# Fitting a minibinder to a DinB-like protein

How does a small helical protein grip a surface crowded with charge? Our target, a DinB-like domain-containing protein from Planctomycetales, presents arginines, lysines and a glutamate beside nonpolar patches of leucine, proline and tryptophan. Water already solvates those charges well, so a binder must repay whatever water it displaces.

Target sequence: MQDELKLPLQQIRTAREYTLSLLEDLQPEEWYQMPSPPISHIAWQVGHIAMAQFRLCLERLRNLQPGDWDLISKNFLRTFAKGTVPAEDLSDYPKPDEIEAVLHRVYDAVLKEIPNYEEHDLEVPFRNPHPIFKTKKEALFFSAQHEMLHAGQIGILRRLLGKSPVR

Starting binder, 79 residues: MSFLSEYEEDLLYEFASALNYAGGDIDKLKELDDKDELKSFAKMVIKLKKDDPGFDFEKYGIDDDDIAFVKRIFAKLSQ

A model of the two together, with the target as the first chain:
């Protein structure tokens, strides 16, 4: 594995471990509860984390590939896209076990592909820089930061549902 | 001045990735996207180019060759 990938990969693992710790004591029905005021729910947060990790760690690393649709569907990507409003109608969402399956499949692909990424372009600026990240290496770091941001929102939702804080 | 929703901006990034994979080859692009999505994307790009000639497509990784390709895709899908 390239040395420049070691730290961002460890931060991706740390963020995921925290996310999973927040989900351990949740019942399936709690994933869709929107505490007052009804701004968000656990299902949207977890689906959004999975969508963003796919885009930041896989798509930004090596572009879309036909096999990617076995990891995460286009419908899932659109359902949990940045800027979507968490839906009150639960028929719009996959069940928690389906969301978790996507979360794990994308993560497993990240843990396989990043250590085996051999191109020496990690610090080459994108043709299409994002406002926050300008290179593949920065996108990987941002994936961990983004997951922690949404894990924090999950933490607030847990508290509003009456759960004990994890941190 | 063109104002994109966050969804529309994400769509530009998604298709920029698809266009890079395809490299101007429609058959490779069809491996990633269906006809209706390709037409919808193509329509959005053409509308942006017309309504805001200074729109920075390169911000999203979409260069002039990509735009020419997108126009050919739209013409073909509109037959």
């Amino acid at each position: 594995m390239q040395d420049e990938l070691k730290l961002p990969l460890q931060q991706i693992r740390t963020a995921r471990e925290y996310t999973l710790s927040l989900l351990e004591d949740l019942q399936p029905e709690e994933w869709y509860q929107m505490p007052s005021p009804p701004i968000s729910h656990i299902a949207w947060q977890v689906g959004h984390i999975a969508m963003a990790q796919f885009r930041l760690c896989l798509e930004r690393l090596r572009n879309l590939q036909p096999g990617d649709w076995d990891l995460i569907s286009k419908n899932f990507l659109r359902t949990f896209a940045k800027g979507t409003v968490p839906a009150e109608d639960l028929s719009d969402y996959p069940k928690p076990d389906e969301i978790e399956a996507v979360l794990h499949r994308v993560y497993d692909a990240v843990l396989k592909e990043i250590p085996n990424y051999e191109e020496h372009d990690l610090e080459v600026p994108f043709r299409n820089p994002h406002p926050i990240f300008k290179t593949k290496k920065e996108a990987l770091f941002f994936s961990a930061q983004h997951e922690m941001l949404h894990a924090g929102q999950i933490g607030i939702l847990r508290r509003l549902l009456g759960k004990s804080p994890v941190r | 001045m063109s104002f994109l929703s966050e969804y529309e901006e994400d769509l530009l990034y998604e298709f920029a990735s698809a266009l890079n994979y395809a490299g101007g080859d429609i058959d490779k692009l069809k491996e990633l996207d269906d006809k209706d999505e390709l037409k919808s994307f193509a329509k959005m790009v053409i509308k942006l180019k017309k309504d805001d000639p200074g729109f920075d497509f390169e911000k999203y990784g979409i260069d002039d060759d990509d735009i020419a390709f997108v126009k050919r895709i739209f013409a073909k899908l509109s037959q």

Every structure and every effect on binding here comes from computation, not from experiment. Each round mutates the current lead, the best design so far, and is judged against it.

## Round 1: I46V

Binder Ile46, in helix 3, has no steady target contact. Claim: the I46V variant binds better than the current lead. Agree or disagree?

Prediction: Disagree; it binds far worse, with no reliable binding pose. Losing a methylene might loosen the binder's own packing, but the contacts offer no explanation.

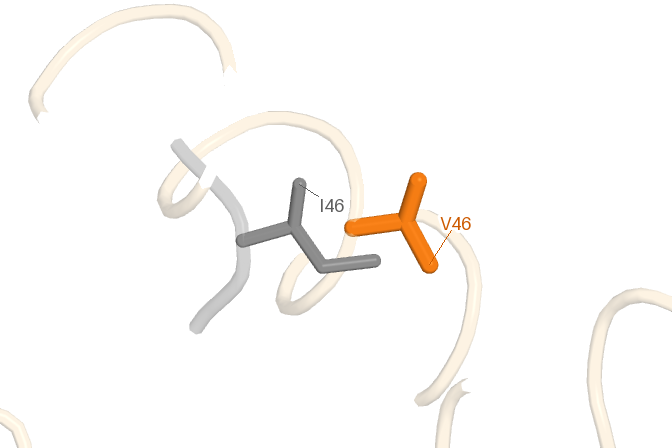
I46V, with no target residue near enough to draw; close-ups show old side chains in gray, new ones in orange and target residues in blue. Dashes in these pictures mark polar contacts in a single prediction; the description keeps to bonds found in a majority of the models.

## Round 2: E9L/Y13F

In binder helix 1, Glu9 has no steady partner, while Tyr13 rests against the target's Arg60 and Asn128. Will E9L/Y13F let the binder engage more strongly?

Prediction: No, far less strongly, and the pose is uncertain. Removing a charge and a hydroxyl may suit this polar neighborhood poorly, though we cannot separate the two effects.

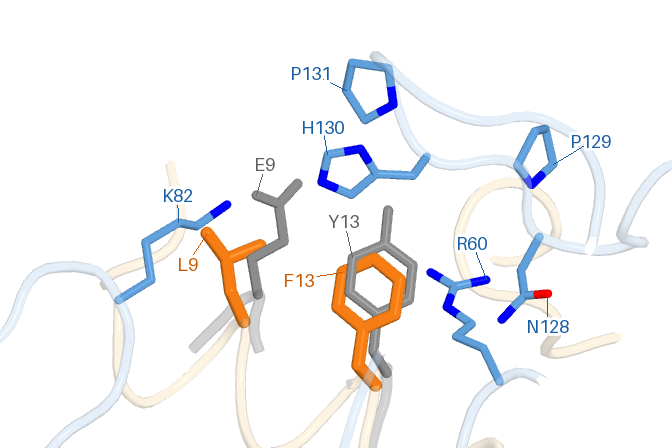
E9L/Y13F overlaid on the lead's pose, near target Arg60, Lys82 and Asn128.

## Round 3: N20W/G61N

Binder Asn20, in helix 1, grazes the target's Asn63 and Arg127, and the backbone of binder loop residue Gly61 hydrogen-bonds to that arginine. Is N20W/G61N tolerated without loss of affinity?

Prediction: No, much affinity is lost, and no convincing complex forms. Tryptophan may crowd the interface, or the loop may need glycine's flexibility.

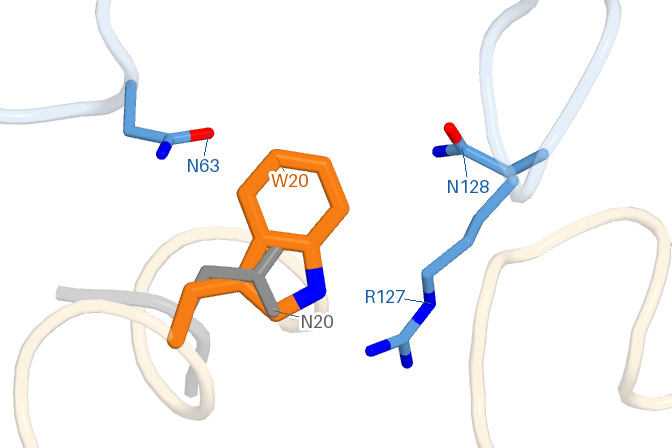
N20W overlaid on the lead's pose, with target Asn63, Arg127 and Asn128.

## Round 4: E14D/D63Y

Binder Glu14, in helix 1, forms salt bridges with target Arg55 and Arg78, and binder loop residue Asp63 forms one with Arg127. Does E14D/D63Y reduce affinity?

Prediction: Yes, affinity seems to fall sharply, leaving no trustworthy pose. The shorter aspartate may fail to reach both arginines, although the tyrosine could also be responsible.

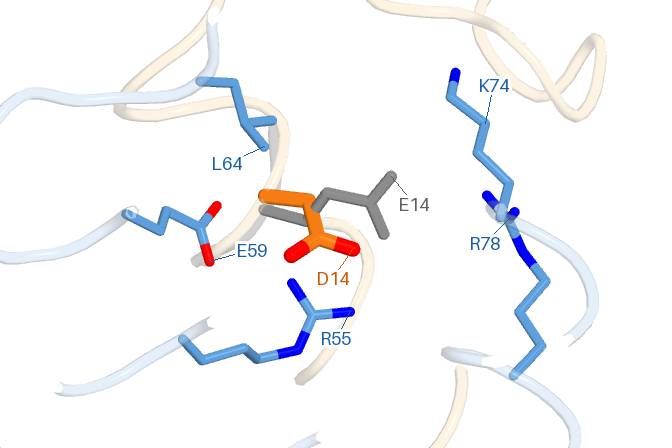
E14D overlaid on the lead's pose, with target Arg55, Glu59 and Arg78.

## Round 5: L48I

Binder Leu48, in helix 3, makes no lasting contact with the target. Can you tell me whether L48I loses or gains affinity?

Prediction: It loses affinity, and its placement is doubtful. Isoleucine's branch near the backbone suits a helix less well, but no contact accounts for the loss.

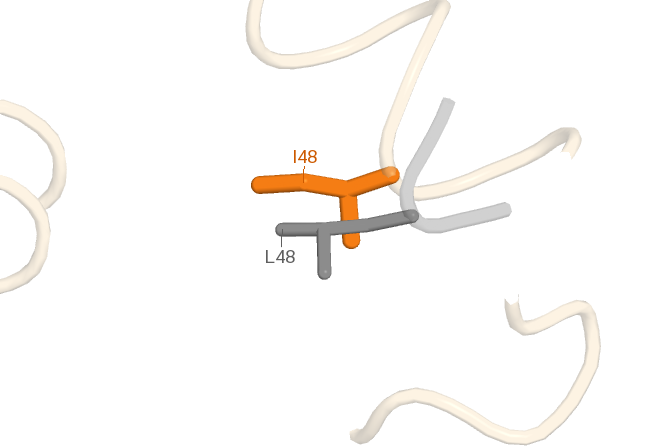
L48I, with no target residue close enough to show.

## Round 6: S2V/D63S

Binder Ser2, near the N-terminus, has no steady partner, while binder Asp63 pairs with target Arg127. Does S2V/D63S improve binding, or is it a liability?

Prediction: It improves binding greatly and becomes the current lead. Neither new residue holds the target steadily. Elsewhere, binder Asp10 and Leu11 now pack against target Arg55 and Arg78, respectively. Yet binder Glu14 nears the like-charged target Glu59, and several polar links go, including binder Glu37's bridge to Arg78. Helix 1 may sit better, but the contacts do not reveal which mutation helps.

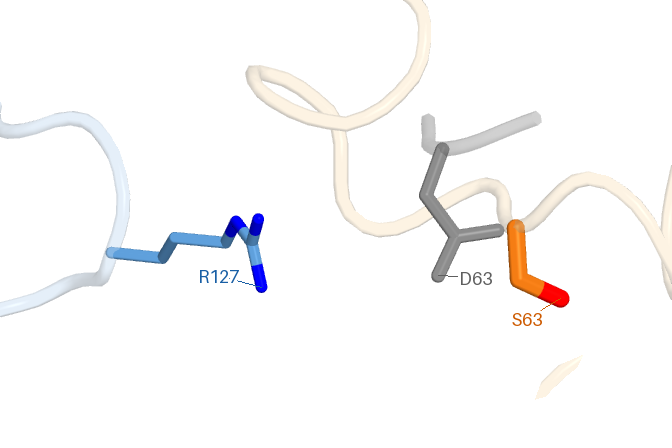
D63S beside target Arg127.

## Round 7: Y7K

Binder Tyr7, in helix 1, lies against target Arg78 and Ala81. Claim: the Y7K variant is a better binder than the current lead. Agree or disagree?

Prediction: Disagree; it binds far worse and finds no dependable pose. Lysine probably forfeits the ring's broad packing surface while bringing positive charge to a positive patch.

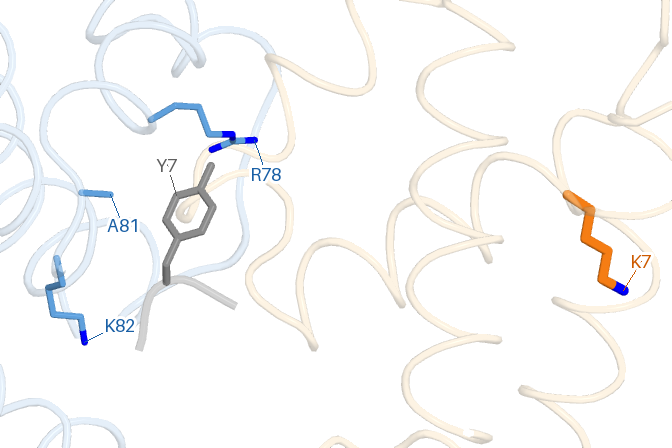
Y7K overlaid on the lead's pose, with target Arg78, Ala81 and Lys82.

## Round 8: Y13R/E31R

Binder Tyr13 touches target Arg60, and Glu31, in binder helix 2, touches target Pro66. Will Y13R/E31R let the binder engage more strongly?

Prediction: No, much less strongly, with no settled pose. Repulsion between the added arginines and this basic surface is plausible, though neither mutation is tested alone.

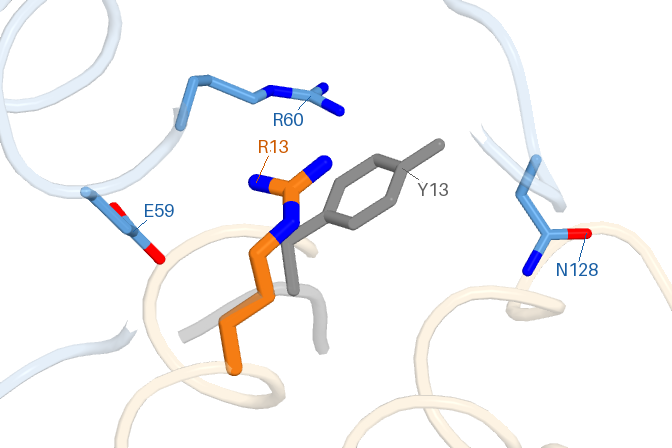
Y13R with target Glu59, Arg60 and Asn128.

## Round 9: Y7D/Y21M

In binder helix 1, Tyr7 covers target Arg78 and Ala81, while Tyr21 meets target Pro66. Is Y7D/Y21M tolerated without loss of affinity?

Prediction: No, the loss is large and the pose unreliable. Variants with either charge at position 7 have now fared badly, suggesting that the ring matters, but losing Tyr21 could also contribute.

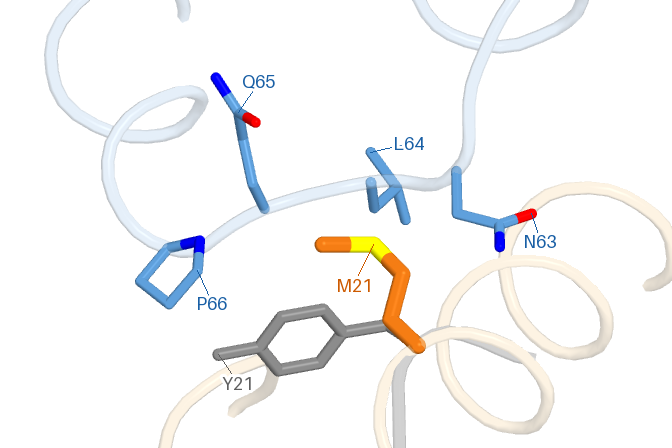
Y21M overlaid on the lead's pose, with target Leu64, Gln65 and Pro66.

## Round 10: Y13E/Y60Q

Binder Tyr13 leans on target Arg60, and binder loop residue Tyr60 just brushes target Asn128. Does Y13E/Y60Q reduce affinity?

Prediction: Yes, affinity seems to drop steeply. The binder shifts, neither new residue keeps a steady contact, and binder Asp10 and Lys59 leave target Arg55 and Asn128, respectively. One of the rings may help hold the binder in position, but this pair cannot tell us which.

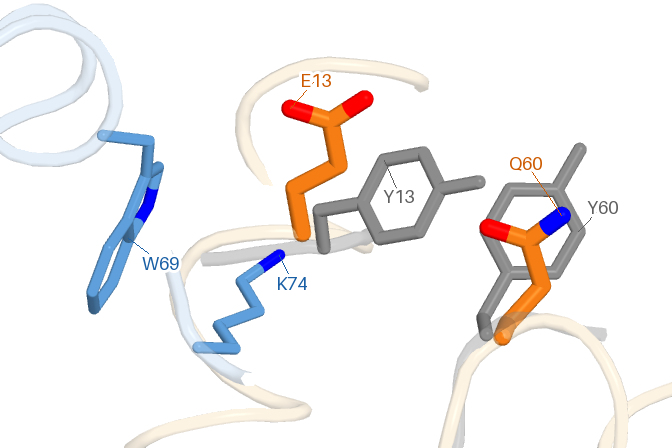
Y13E/Y60Q with the lead overlaid on the variant's pose, showing target Trp69 and Lys74.

## Round 11: E6D

Binder Glu6, early in helix 1, packs against target Lys82. Would you say E6D loses or gains affinity?

Prediction: Neither gain nor loss. Asp6 still meets Lys82, and binder Lys59 adds a backbone hydrogen bond with target Asn128. Either acid appears long enough here, and the current lead stays.

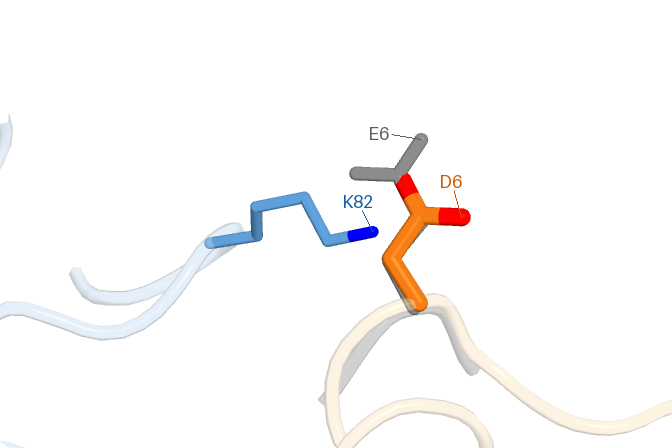
E6D beside target Lys82.

## Round 12: L32Y

Binder Leu32, in helix 2, nestles among target Leu64, Gln65, Pro66 and Trp69, and its backbone hydrogen-bonds to Trp69 and Lys74. Does L32Y improve binding, or is it a liability?

Prediction: It is a severe liability, leaving no credible pose. Tyrosine is probably too large for this pocket and may pull the backbone from its partners.

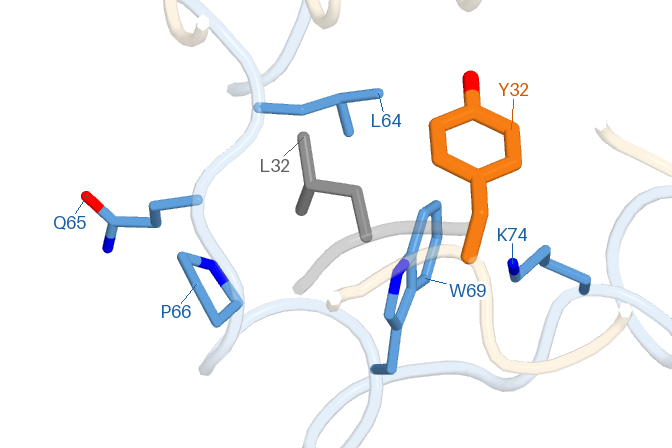
L32Y overlaid on the lead's pose, with target Leu64, Pro66, Trp69 and Lys74.

## Round 13: D10E/D33Y

Binder Asp10, in helix 1, touches target Arg55, and binder loop residue Asp33 forms a salt bridge with target Lys74. Claim: D10E/D33Y binds better than the current lead. Agree or disagree?

Prediction: Agree, it binds better, and we carry both mutations forward. Glu10 reaches target Ala81 and Lys82, hydrogen-bonding to the lysine's backbone. Tyr33 trades the salt bridge for packing on Trp69 and Lys74. Binder Tyr7 and Glu14 also gain packing, on target Thr84 and Arg55 respectively, and binder Ser17 regains a hydrogen bond to target Asn63. Longer reach and a broad ring could both help.

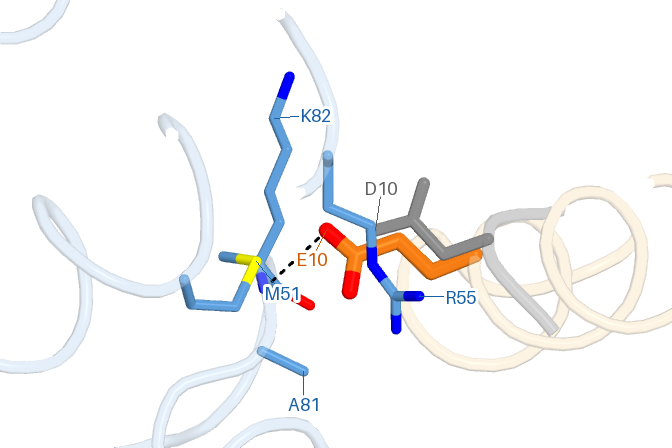
D10E with target Met51, Arg55, Ala81 and Lys82.

## Round 14: K59A

Binder loop residue Lys59 only skims target Asn128. Will K59A let the binder engage more strongly?

Prediction: No, about as strongly, so the current lead stays. Ala59 packs on Asn128 and binder Tyr13 hydrogen-bonds to it, but helix 1 loses contacts with target Thr84, Ala81 and Asn63. These changes may cancel out.

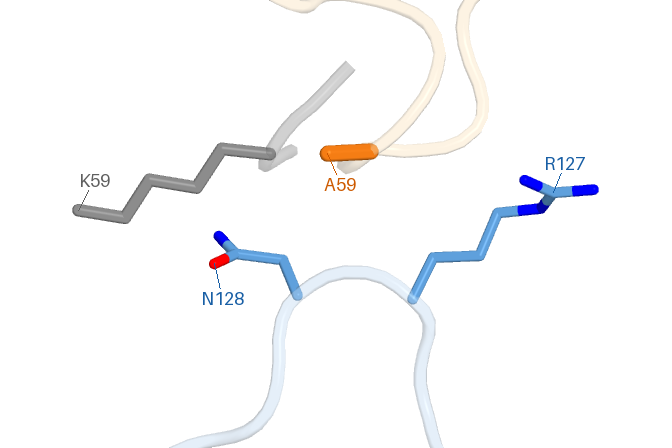
K59A near target Arg127 and Asn128.

## Round 15: S17P

Binder Ser17, in helix 1, fits against target Glu59, Asn63 and Leu64, hydrogen-bonding to Asn63 and the Leu64 backbone. Is S17P tolerated without loss of affinity?

Prediction: No, a great deal is lost. Pro17 still touches Glu59 and Leu64 but makes neither hydrogen bond. Binder Glu6 and Tyr7 lose packing too, although binder Glu37 recovers its bridge to target Arg78. Besides lacking a hydroxyl, proline probably distorts the helix.

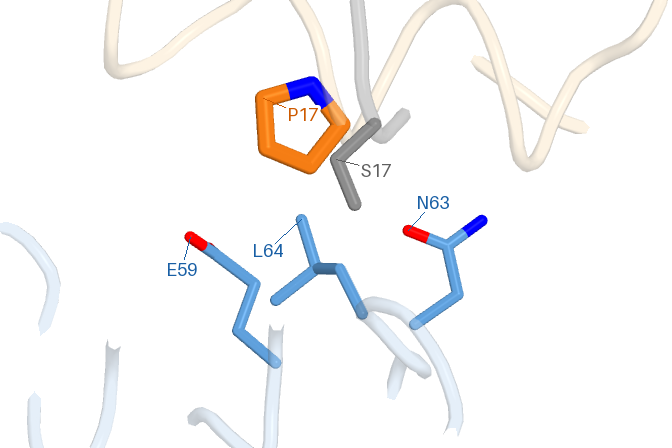
S17P with target Glu59, Asn63 and Leu64.

## Round 16: E31Q/I46V

Binder Glu31 rests on target Pro66, while binder Ile46 has no steady target partner. Does E31Q/I46V reduce affinity?

Prediction: No, affinity seems steady, and we keep the current lead. Gln31 preserves the proline contact and Val46 stays clear of the target. Binder Ser17 stops packing on target Asn63, and binder Glu58 loses a bridge to target Arg127. Given round 1, the cost of I46V apparently depends on the surrounding sequence, so valine is not simply forbidden.

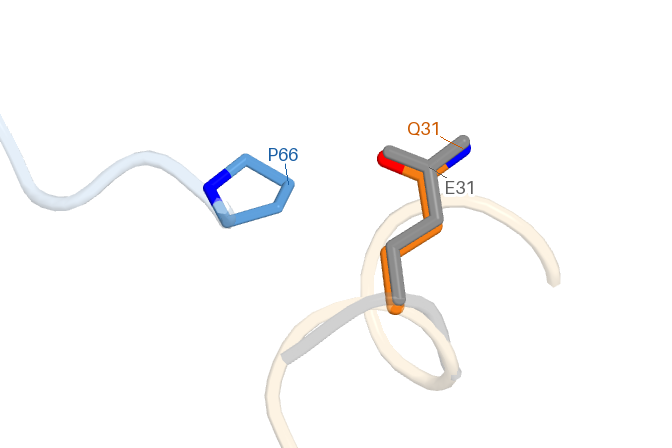
E31Q beside target Pro66.

## Round 17: Y13E

Binder Tyr13 packs against target Arg60. Can you tell me whether Y13E loses or gains affinity?

Prediction: It gains affinity and becomes the current lead. Glu13 only grazes target Glu59 and Arg60. Binder Tyr21 adds packing on target Gln65, binder Ser17 stops packing on target Asn63, and binder Glu14 no longer crowds the like-charged Glu59. Easing that repulsion may explain the gain. Round 10's loss could therefore reflect Y60Q or the earlier background.

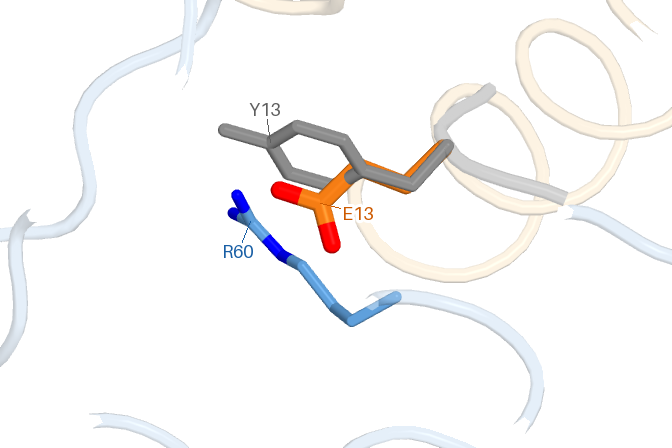
Y13E beside target Arg60.

## Round 18: M1G/Y60F

Binder Met1 has no steady target contact, and binder Tyr60 lightly touches target Asn128. Does M1G/Y60F improve binding, or is it a liability?

Prediction: Neither; it is neutral, and the current lead stays. Gly1 remains free of the target and Phe60 still brushes Asn128, so the hydroxyl looks dispensable.

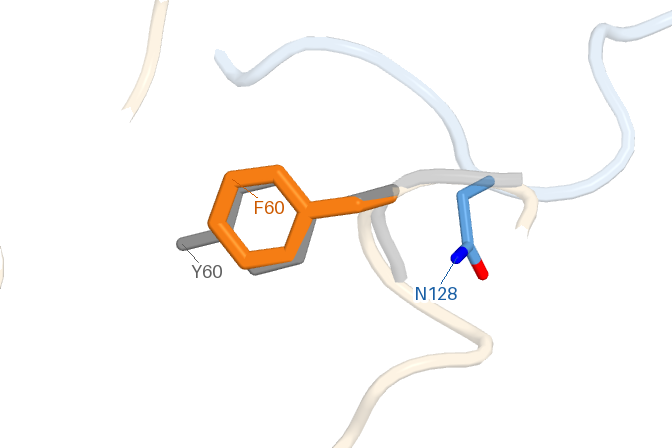
Y60F beside target Asn128.

## What this target wants

The best design, from round 17, carries S2V/D10E/Y13E/D33Y/D63S. It is predicted to bind far better than the start, with a confidently modelled interface.

Final sequence: MVFLSEYEEELLEEFASALNYAGGDIDKLKELYDKDELKSFAKMVIKLKKDDPGFDFEKYGISDDDIAFVKRIFAKLSQ

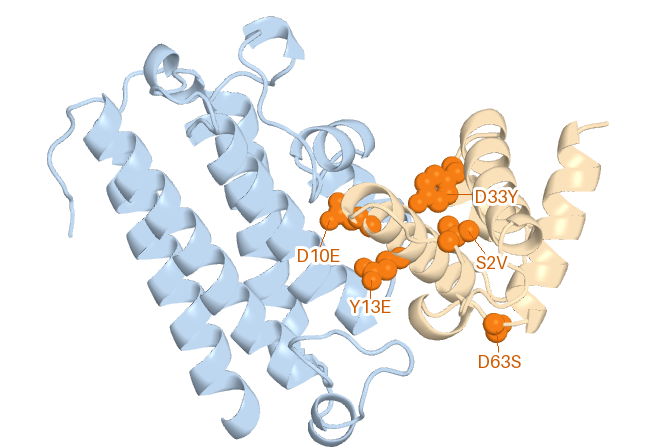
The final complex, target in pale blue and binder in pale orange, with side chains that differ from the start as orange spheres.

The predictions favor acids and well-placed packing groups along binder helix 1. Glu14 bridges target Arg55 and Arg78, while Glu10 reaches Met51, Ala81 and the Lys82 backbone. Tyr7 spreads over target Arg78, Ala81 and Thr84, with Leu11 also on Arg78. Small, polar Ser17 bonds to the target's Leu64 backbone. Position 6 accepts either acid, and glutamate outperforms tyrosine at 13 in the improved background.

At the neighboring patch, the models favor binder Leu32 in the pocket around target Leu64, Pro66 and Trp69. Binder Tyr21 and Glu31 flank Pro66, Tyr33 covers Trp69 and Lys74, and Glu37 pairs with Lys74.

The predictions warn against lysine at binder position 7, proline at 17 and tyrosine at 32, and less conclusively against added arginines, a shorter acid at 14 or losing the ring at 60. They do not favor keeping every salt bridge, since two of the improvements give one up at a mutated position.